# Antibody Fv edits against a DUF2087 domain-containing protein

Target, a DUF2087 domain-containing protein from Alphaproteobacteria: MLGMQDKTIDNALLALRKQIIRAGGKGLNHVEVLLRQRGVDMPRVMPPKRQDAAKRGHMRLLVLEALIDGPKPLTGIAEYVSARRPEIDYSVAYTRCGQCLAKLRNAGRVRREGRMWRNRR

Starting Fv: VH: EVQLVESGGGLVQPKGSLKLSCATSGFTFSKYIMHWVRQAPGKDLEWVARILYSSFSYATYYAASVKDRITISRDDSQSMLYLEMNSLRSEDTAMYYCVRQSKSGNRYMLEFWGQGTTLTVSS VL: EIQMTQTTSSLSASLGDRVTISCRASQDILHFLNWYQQQPDGAVKLLIYYTSNLHSGVPSRFSGSGSGTDYSLTITNLEQEDIATYFCQQSFEYPLTFGGGTKLEIK

This is the structural model for those sequences.
Amino acid sequence: MLGMQDKTIDNALLALRKQIIRAGGKGLNHVEVLLRQRGVDMPRVMPPKRQDAAKRGHMRLLVLEALIDGPKPLTGIAEYVSARRPEIDYSVAYTRCGQCLAKLRNAGRVRREGRMWRNRR
Amino acid sequence: EVQLVESGGGLVQPKGSLKLSCATSGFTFSKYIMHWVRQAPGKDLEWVARILYSSFSYATYYAASVKDRITISRDDSQSMLYLEMNSLRSEDTAMYYCVRQSKSGNRYMLEFWGQGTTLTVSS
Amino acid sequence: EIQMTQTTSSLSASLGDRVTISCRASQDILHFLNWYQQQPDGAVKLLIYYTSNLHSGVPSRFSGSGSGTDYSLTITNLEQEDIATYFCQQSFEYPLTFGGGTKLEIK
Repeated sequence: MLGMQDKTIDNALLALRKQIIRAGGKGLNHVEVLLRQRGVDMPRVMPPKRQDAAKRGHMRLLVLEALIDGPKPLTGIAEYVSARRPEIDYSVAYTRCGQCLAKLRNAGRVRREGRMWRNRR
Repeated sequence: EVQLVESGGGLVQPKGSLKLSCATSGFTFSKYIMHWVRQAPGKDLEWVARILYSSFSYATYYAASVKDRITISRDDSQSMLYLEMNSLRSEDTAMYYCVRQSKSGNRYMLEFWGQGTTLTVSS
Repeated sequence: EIQMTQTTSSLSASLGDRVTISCRASQDILHFLNWYQQQPDGAVKLLIYYTSNLHSGVPSRFSGSGSGTDYSLTITNLEQEDIATYFCQQSFEYPLTFGGGTKLEIK
């Protein structure tokens, strides 16, 4: 009985901690002090995962935006995109930009000339 | 002048917990990506974690070696970066650096480093 | 993850010398290679980013080069203040990873 109530209290504090960390709210220090006083291990909290479908649409717009001031190689497009999407590393940006450009080319929105990509007007 | 001052290190027992702090000044903290990097005595530098800023929902990313035992967080109103470590082990003994990522360019440039704070996990 | 290798762990040279420190990545990192200087007291500063760009305030006697998997840092006209350990680091993908360092000593 007492162990069940203690576990319920600890789980509620861990849930509140997780909520504060994910939302960026105040009170984290107070919750963590309480958990430490109770001897509860505090696991790492992963951030909310990105919305892949919405991010894919944003990727397409960024790729087209990168080409507004002239042709760029894939590396330049990936640099433009990675600067504006800091949650992904350059390796991921490079791969996704390449995939995005291939789809845009197939749709007639961009064209490739050698190593350079450009908007179609 | 950019300043990054780590604190909260010290001697802790195995399985203990510790929260490191980094007080920052000389720049608009809320606009910068922040990192923790550590170095065990006589060992290589090891990237530990980074945290984005509010426009990206403070998204975090962690090294596999510390996954599920650490939490990076920030308080933009106080210009503070934090690293909470739980279930401490002897391999967590290291100098811990607070690091600011550059805004210039599209590269992961670990531009400014604090002096570091030492965490020692007793054996 | 990408392993960074600095095969030379220590290097001795004389004041005024030219030295080259090598760094190898386990895969192509497309020039996303940075160099850091760590002083004996532990202080770390960025020297070179994206293979060859000098960070603000870094003396021109430092230079970087390389491509693919092979990169190097060159220091000319060595000065006493160059006593330090030099680390390469890749920023191509997470996790960010560092080389093992090359400790430079002046004879």

The starting site centred on target residues Pro86 to Tyr94, where a loop runs into a helix. Heavy Ile33, Leu52 and Phe56 gathered around target Pro86, while CDR-L1 and CDR-L3 met target Asp89, Tyr90, Ser91 and Tyr94. Numbering is sequential along each chain. All structures and outcomes here were predicted by a model, not measured.

## CDR-L3 and CDR-H2 along the target loop

In step 1, carrying light E93S, the binder was predicted to attach far more firmly. The CDR-L3 glutamate had rested against target Asp89 and Ser91, hydrogen-bonding to the latter; serine hydrogen-bonded to both in a shifted pose. The shorter side chain probably fitted better, and it also removed a negative charge beside an aspartate. This design became the running best.

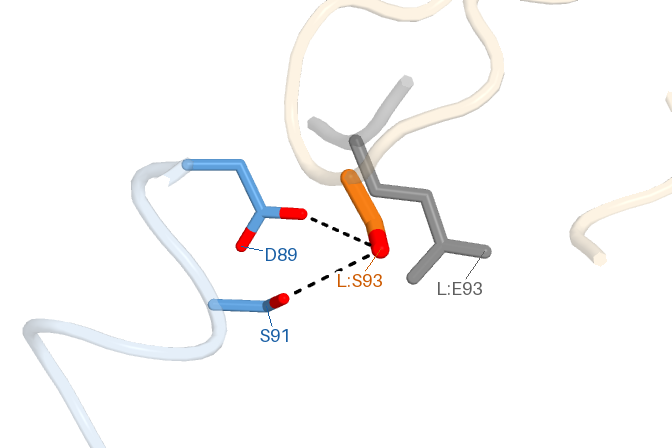
Light E93S is shown with target Asp89 and Ser91, the old side chain in gray, the new in orange and target residues in blue. Each close-up shows one of several predicted models, with close polar atoms joined by dashes; the text goes by what most predictions agree on, which may be fewer bonds.

In step 2, the heavy L52F variant was predicted to lose much affinity and was dropped. Leucine in CDR-H2 had lain against target Pro86 and Glu87. With phenylalanine the binder could not be placed reliably, suggesting too little room for a ring.

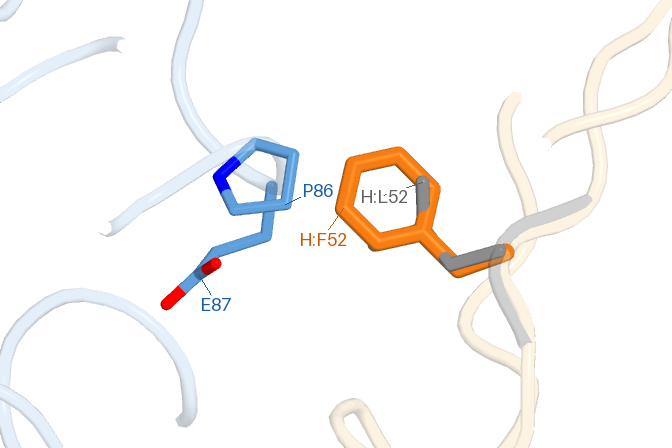
Heavy L52F is laid onto the earlier pose beside target Pro86 and Glu87.

Step 3 combined light F32K, F92V and Y94A; the computed effect was strongly unfavorable, and none was kept. Light Lys32 still touched target Tyr90 and formed a salt bridge with target Glu79, while heavy Arg107 lost its own bridge to that residue. Light Val92 and Ala94 kept their backbone hydrogen bonds, but alanine gave up the packing against target Asp89. The pose moved, and heavy Arg50 lost its bond to the target Glu87 backbone. These losses apparently outweighed new CDR-H3 contacts with target Glu79 and Pro86.

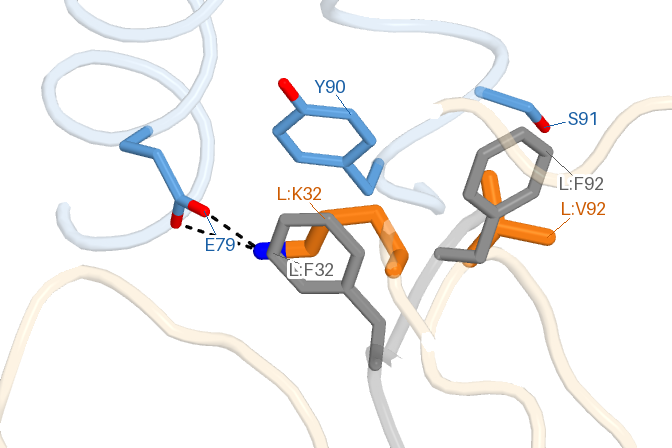
Light F92V and F32K are shown with target Glu79, Tyr90 and Ser91.

In step 4, heavy I33V and Y58I with light S93R seemed to hurt modelled binding severely and were discarded. Heavy Ile33 had grazed target Pro86, heavy Tyr58 had covered target Ala23 and Gly24, and light Ser93 had bonded to target Asp89 and Ser91. No dependable pose emerged. Arginine may have been too bulky, although its effect was not isolated.

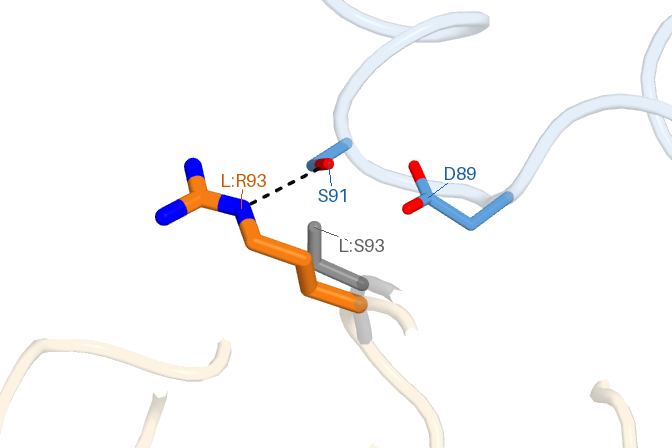
Light S93R is shown with target Asp89 and Ser91.

## Contacts around target Glu79, Pro86 and Tyr90

Carrying heavy S57K with light Y50F and F92I, the step 5 binder was expected to attach far less firmly, so the running best stood. Light Ile92 preserved the contacts with target Tyr90 and Ser91 in an altered pose, and heavy Lys57 found no stable partner. Light Phe50 lacked the hydroxyl that had bonded to target Glu79, a plausible part of the cost.

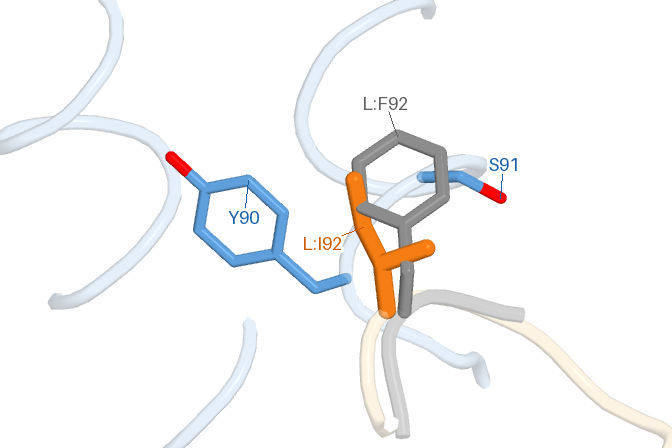
Light F92I is shown with target Tyr90 and Ser91.

In step 6, the variant with heavy S54A and light F32H and N53S was predicted to gain affinity. It became the running best, with light E93S retained. Light His32, in CDR-L1, lay against target Tyr90 as phenylalanine had, and the other two positions made no lasting target contact before or after. The contacts did not explain the gain.

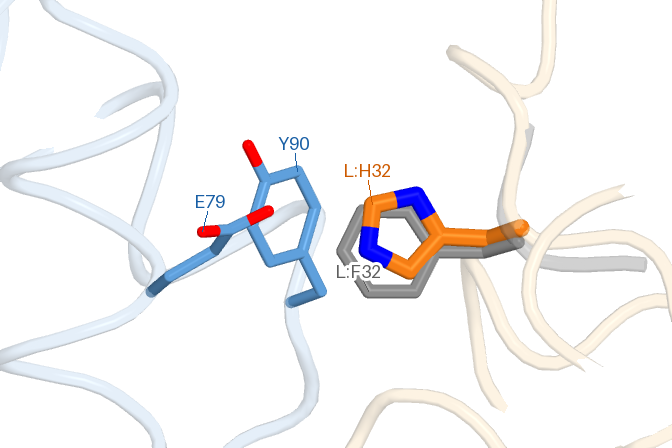
Light F32H is shown with target Glu79 and Tyr90.

Step 7 introduced heavy R50Y, L52V and S57T; the predicted effect was unfavorable, and they were set aside. Heavy Tyr50 only brushed the loop where arginine had bonded to the target Glu87 backbone. Heavy Val52 reached target Pro86 but no longer Glu87, and heavy Thr57 made no stable contact. New packing of heavy Phe56 against target Glu87 apparently did not compensate.

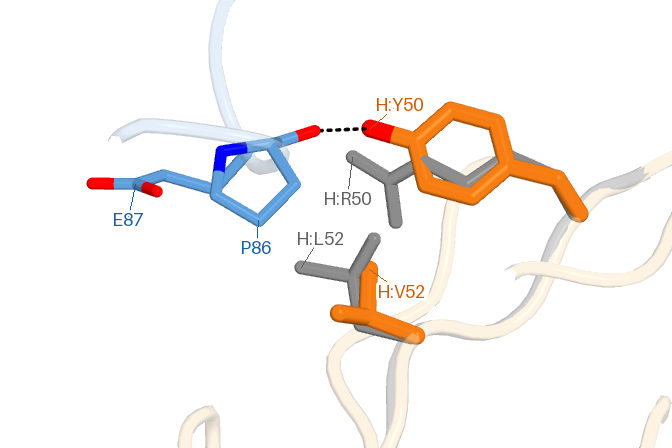
Heavy R50Y and L52V are shown with target Pro86 and Glu87, the old binder laid onto the new pose.

In step 8, heavy S57V and R107Y with light F92L appeared to weaken computed binding greatly and were not retained. The binder had no trustworthy placement. Tyrosine could not reproduce the salt bridge from heavy Arg107, in CDR-H3, to target Glu79, but losing the light Phe92 ring beside target Tyr90 and Ser91 may also have mattered.

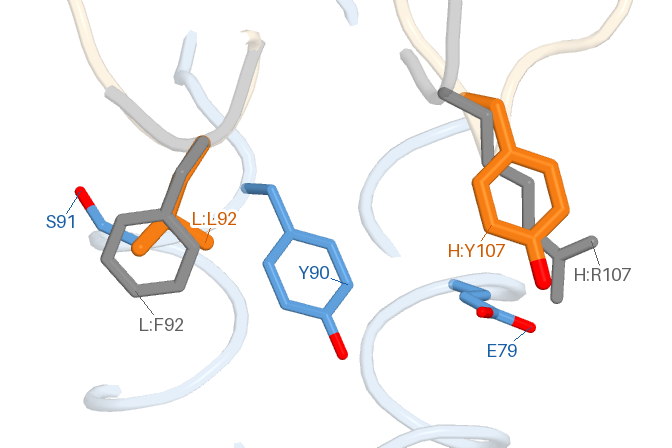
Light F92L and heavy R107Y are laid onto the earlier pose beside target Glu79, Tyr90 and Ser91.

## CDR-L3 beside target Asp89 to Ser91

Carrying light S93N alone, the step 9 binder was predicted to hold far less firmly and was rejected. In the running best, light Ser93 now only skimmed target Asp89 and Ser91. Asparagine pressed against that aspartate and the pose changed, suggesting that small size mattered more here than added contact.

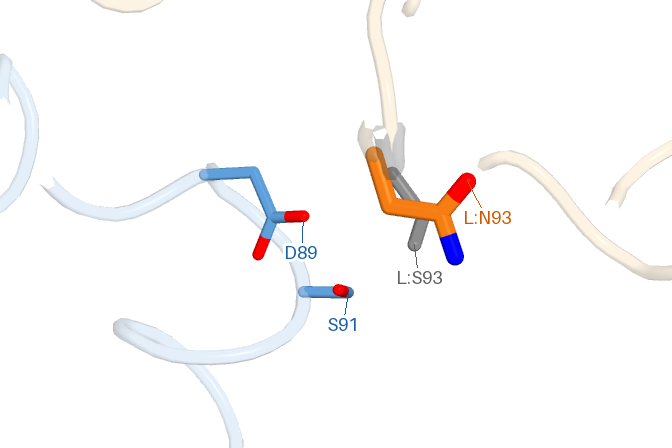
Light S93N is shown with target Asp89 and Ser91.

In step 10, the variant with heavy F56E and S57F and light F92W was expected to lose affinity and was not adopted. In a shifted pose, light Trp92 reached target Tyr94 but lost the backbone bond to target Tyr90. Heavy Phe57 found no steady partner. Heavy Glu56 stayed against target Pro86 but brought a negative charge near target Glu87, probably causing repulsion.

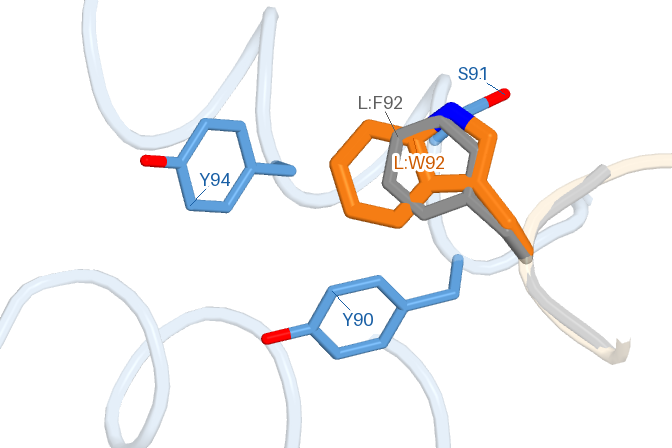
Light F92W is shown with target Tyr90, Ser91 and Tyr94, the old binder laid onto the new pose.

Step 11 tested light S93E; the modelled effect was strongly unfavorable, and serine stayed. Restoring the starting glutamate beside target Asp89 and Ser91 left the pose uncertain. The result mirrored step 1 and again suggested a need for a small side chain.

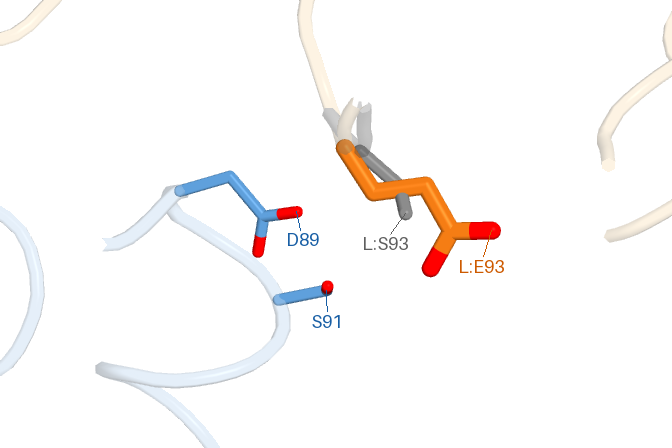
Light S93E is laid onto the earlier pose beside target Asp89 and Ser91.

## CDR-H2 and the flanks of the site

In step 12, heavy S57L and R107L with light Y50F seemed to hurt predicted binding and were dropped. The pose shifted, and none of the new residues held a target contact. Target Glu79 lost both its salbridge partner, heavy Arg107, and its hydrogen bond from light Tyr50, a likely source of the decline.

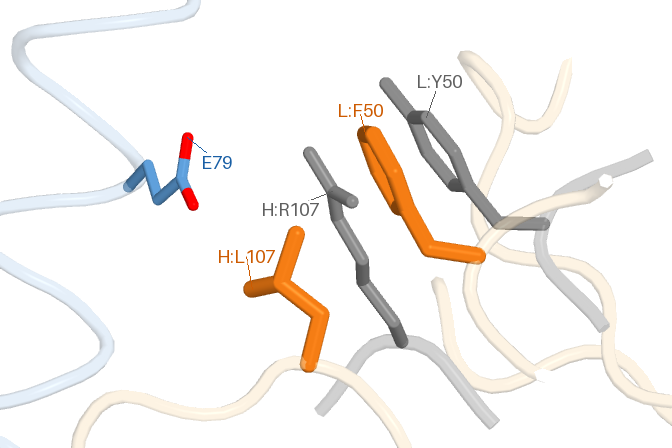
Heavy R107L and light Y50F are shown with target Glu79.

Carrying heavy R50D and Y58F with light S93N, the step 13 binder was computed to attach far less firmly and was discarded. No reliable pose was found. Heavy Arg50 had bonded to the target Glu87 backbone, and heavy Tyr58 had rested on target Gly24. Aspartate may have suited the acidic loop poorly, but light S93N had already produced a large predicted loss alone.

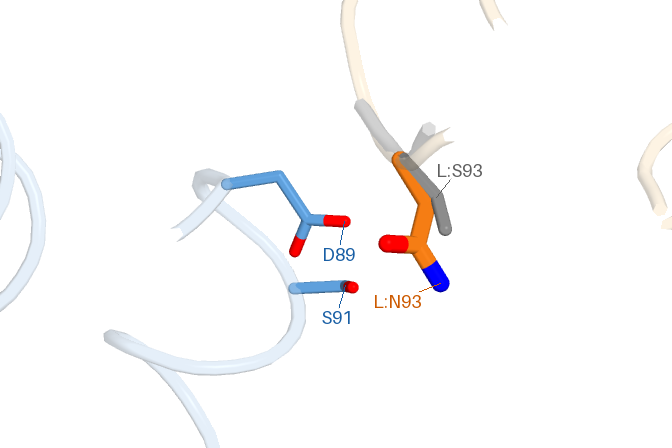
Light S93N is laid onto the earlier pose beside target Asp89 and Ser91.

In step 14, the variant with heavy S57E and light Y50F and S93E was predicted to lose much affinity, leaving the running best unchanged. Heavy Ser57 had lightly touched target Ile21, Arg22 and Gln51, but the new complex was too uncertain to interpret. Light S93E could have sufficed for the loss, and the hydroxyl facing target Glu79 was also gone.

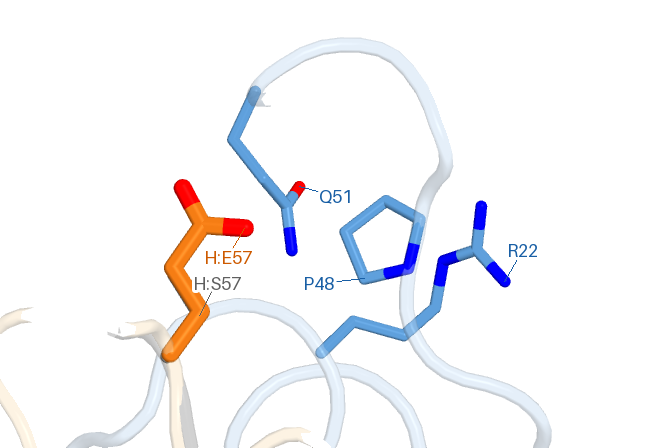
Heavy S57E is laid onto the earlier pose beside target Arg22, Pro48 and Gln51.

In step 15, heavy F56Y with light L30W and Y94L appeared to impair modelled binding severely and were not kept. Heavy Phe56 had contacted target Pro86, light Leu30 target Tyr94, and light Tyr94 target Asp89. Reshaping all three may have spoiled the fit, but without a credible pose the cause remained open.

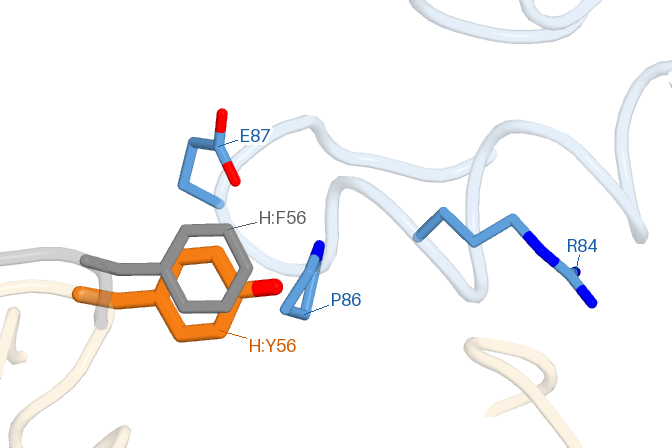
Heavy F56Y is shown with target Arg84, Pro86 and Glu87.

## The whole interface

The overall best design came from step 6 and carried heavy S54A with light F32H, N53S and E93S: VH: EVQLVESGGGLVQPKGSLKLSCATSGFTFSKYIMHWVRQAPGKDLEWVARILYASFSYATYYAASVKDRITISRDDSQSMLYLEMNSLRSEDTAMYYCVRQSKSGNRYMLEFWGQGTTLTVSS VL: EIQMTQTTSSLSASLGDRVTISCRASQDILHHLNWYQQQPDGAVKLLIYYTSSLHSGVPSRFSGSGSGTDYSLTITNLEQEDIATYFCQQSFSYPLTFGGGTKLEIK

It was predicted to bind far better than the start, with moderate confidence in the interface. The framework also took part: heavy Lys19 formed a salt bridge with target Glu32, and heavy Tyr62 lay against target Arg44. Like charges remained close between heavy Lys19 and target Arg36, and between heavy Glu84 and target Glu32.

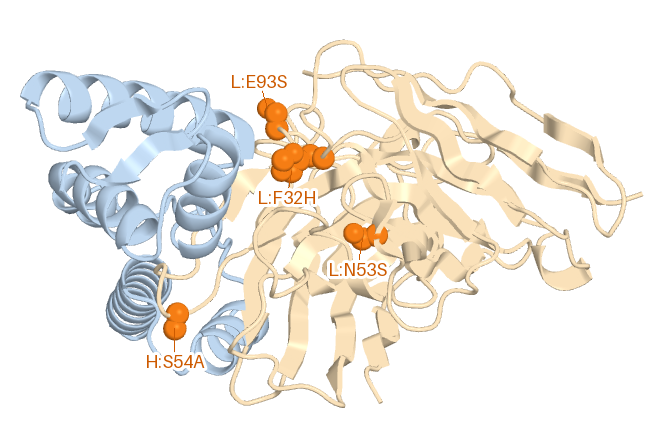
The final complex is shown with the target in pale blue, the binder in pale orange and side chains that differ from the start as orange spheres.

The predictions most clearly favored a small serine at light 93 over glutamate or asparagine, and leucine over phenylalanine at heavy 52. Combined edits gave weaker support for the rest: heavy Arg107 and light Tyr50 as polar partners for target Glu79, heavy Arg50 as a donor to the target Glu87 backbone, and hydrophobic heavy Ile33 and Phe56 around target Pro86. They also favored rings at light 32, 92 and 94 against target Asp89 to Ser91, with the CDR-L3 backbone bonds intact. The changes to avoid, by these predictions, were added bulk at light 93 or heavy 52, acidic residues near target Glu87 and Asp89, and removal of the partners of target Glu79.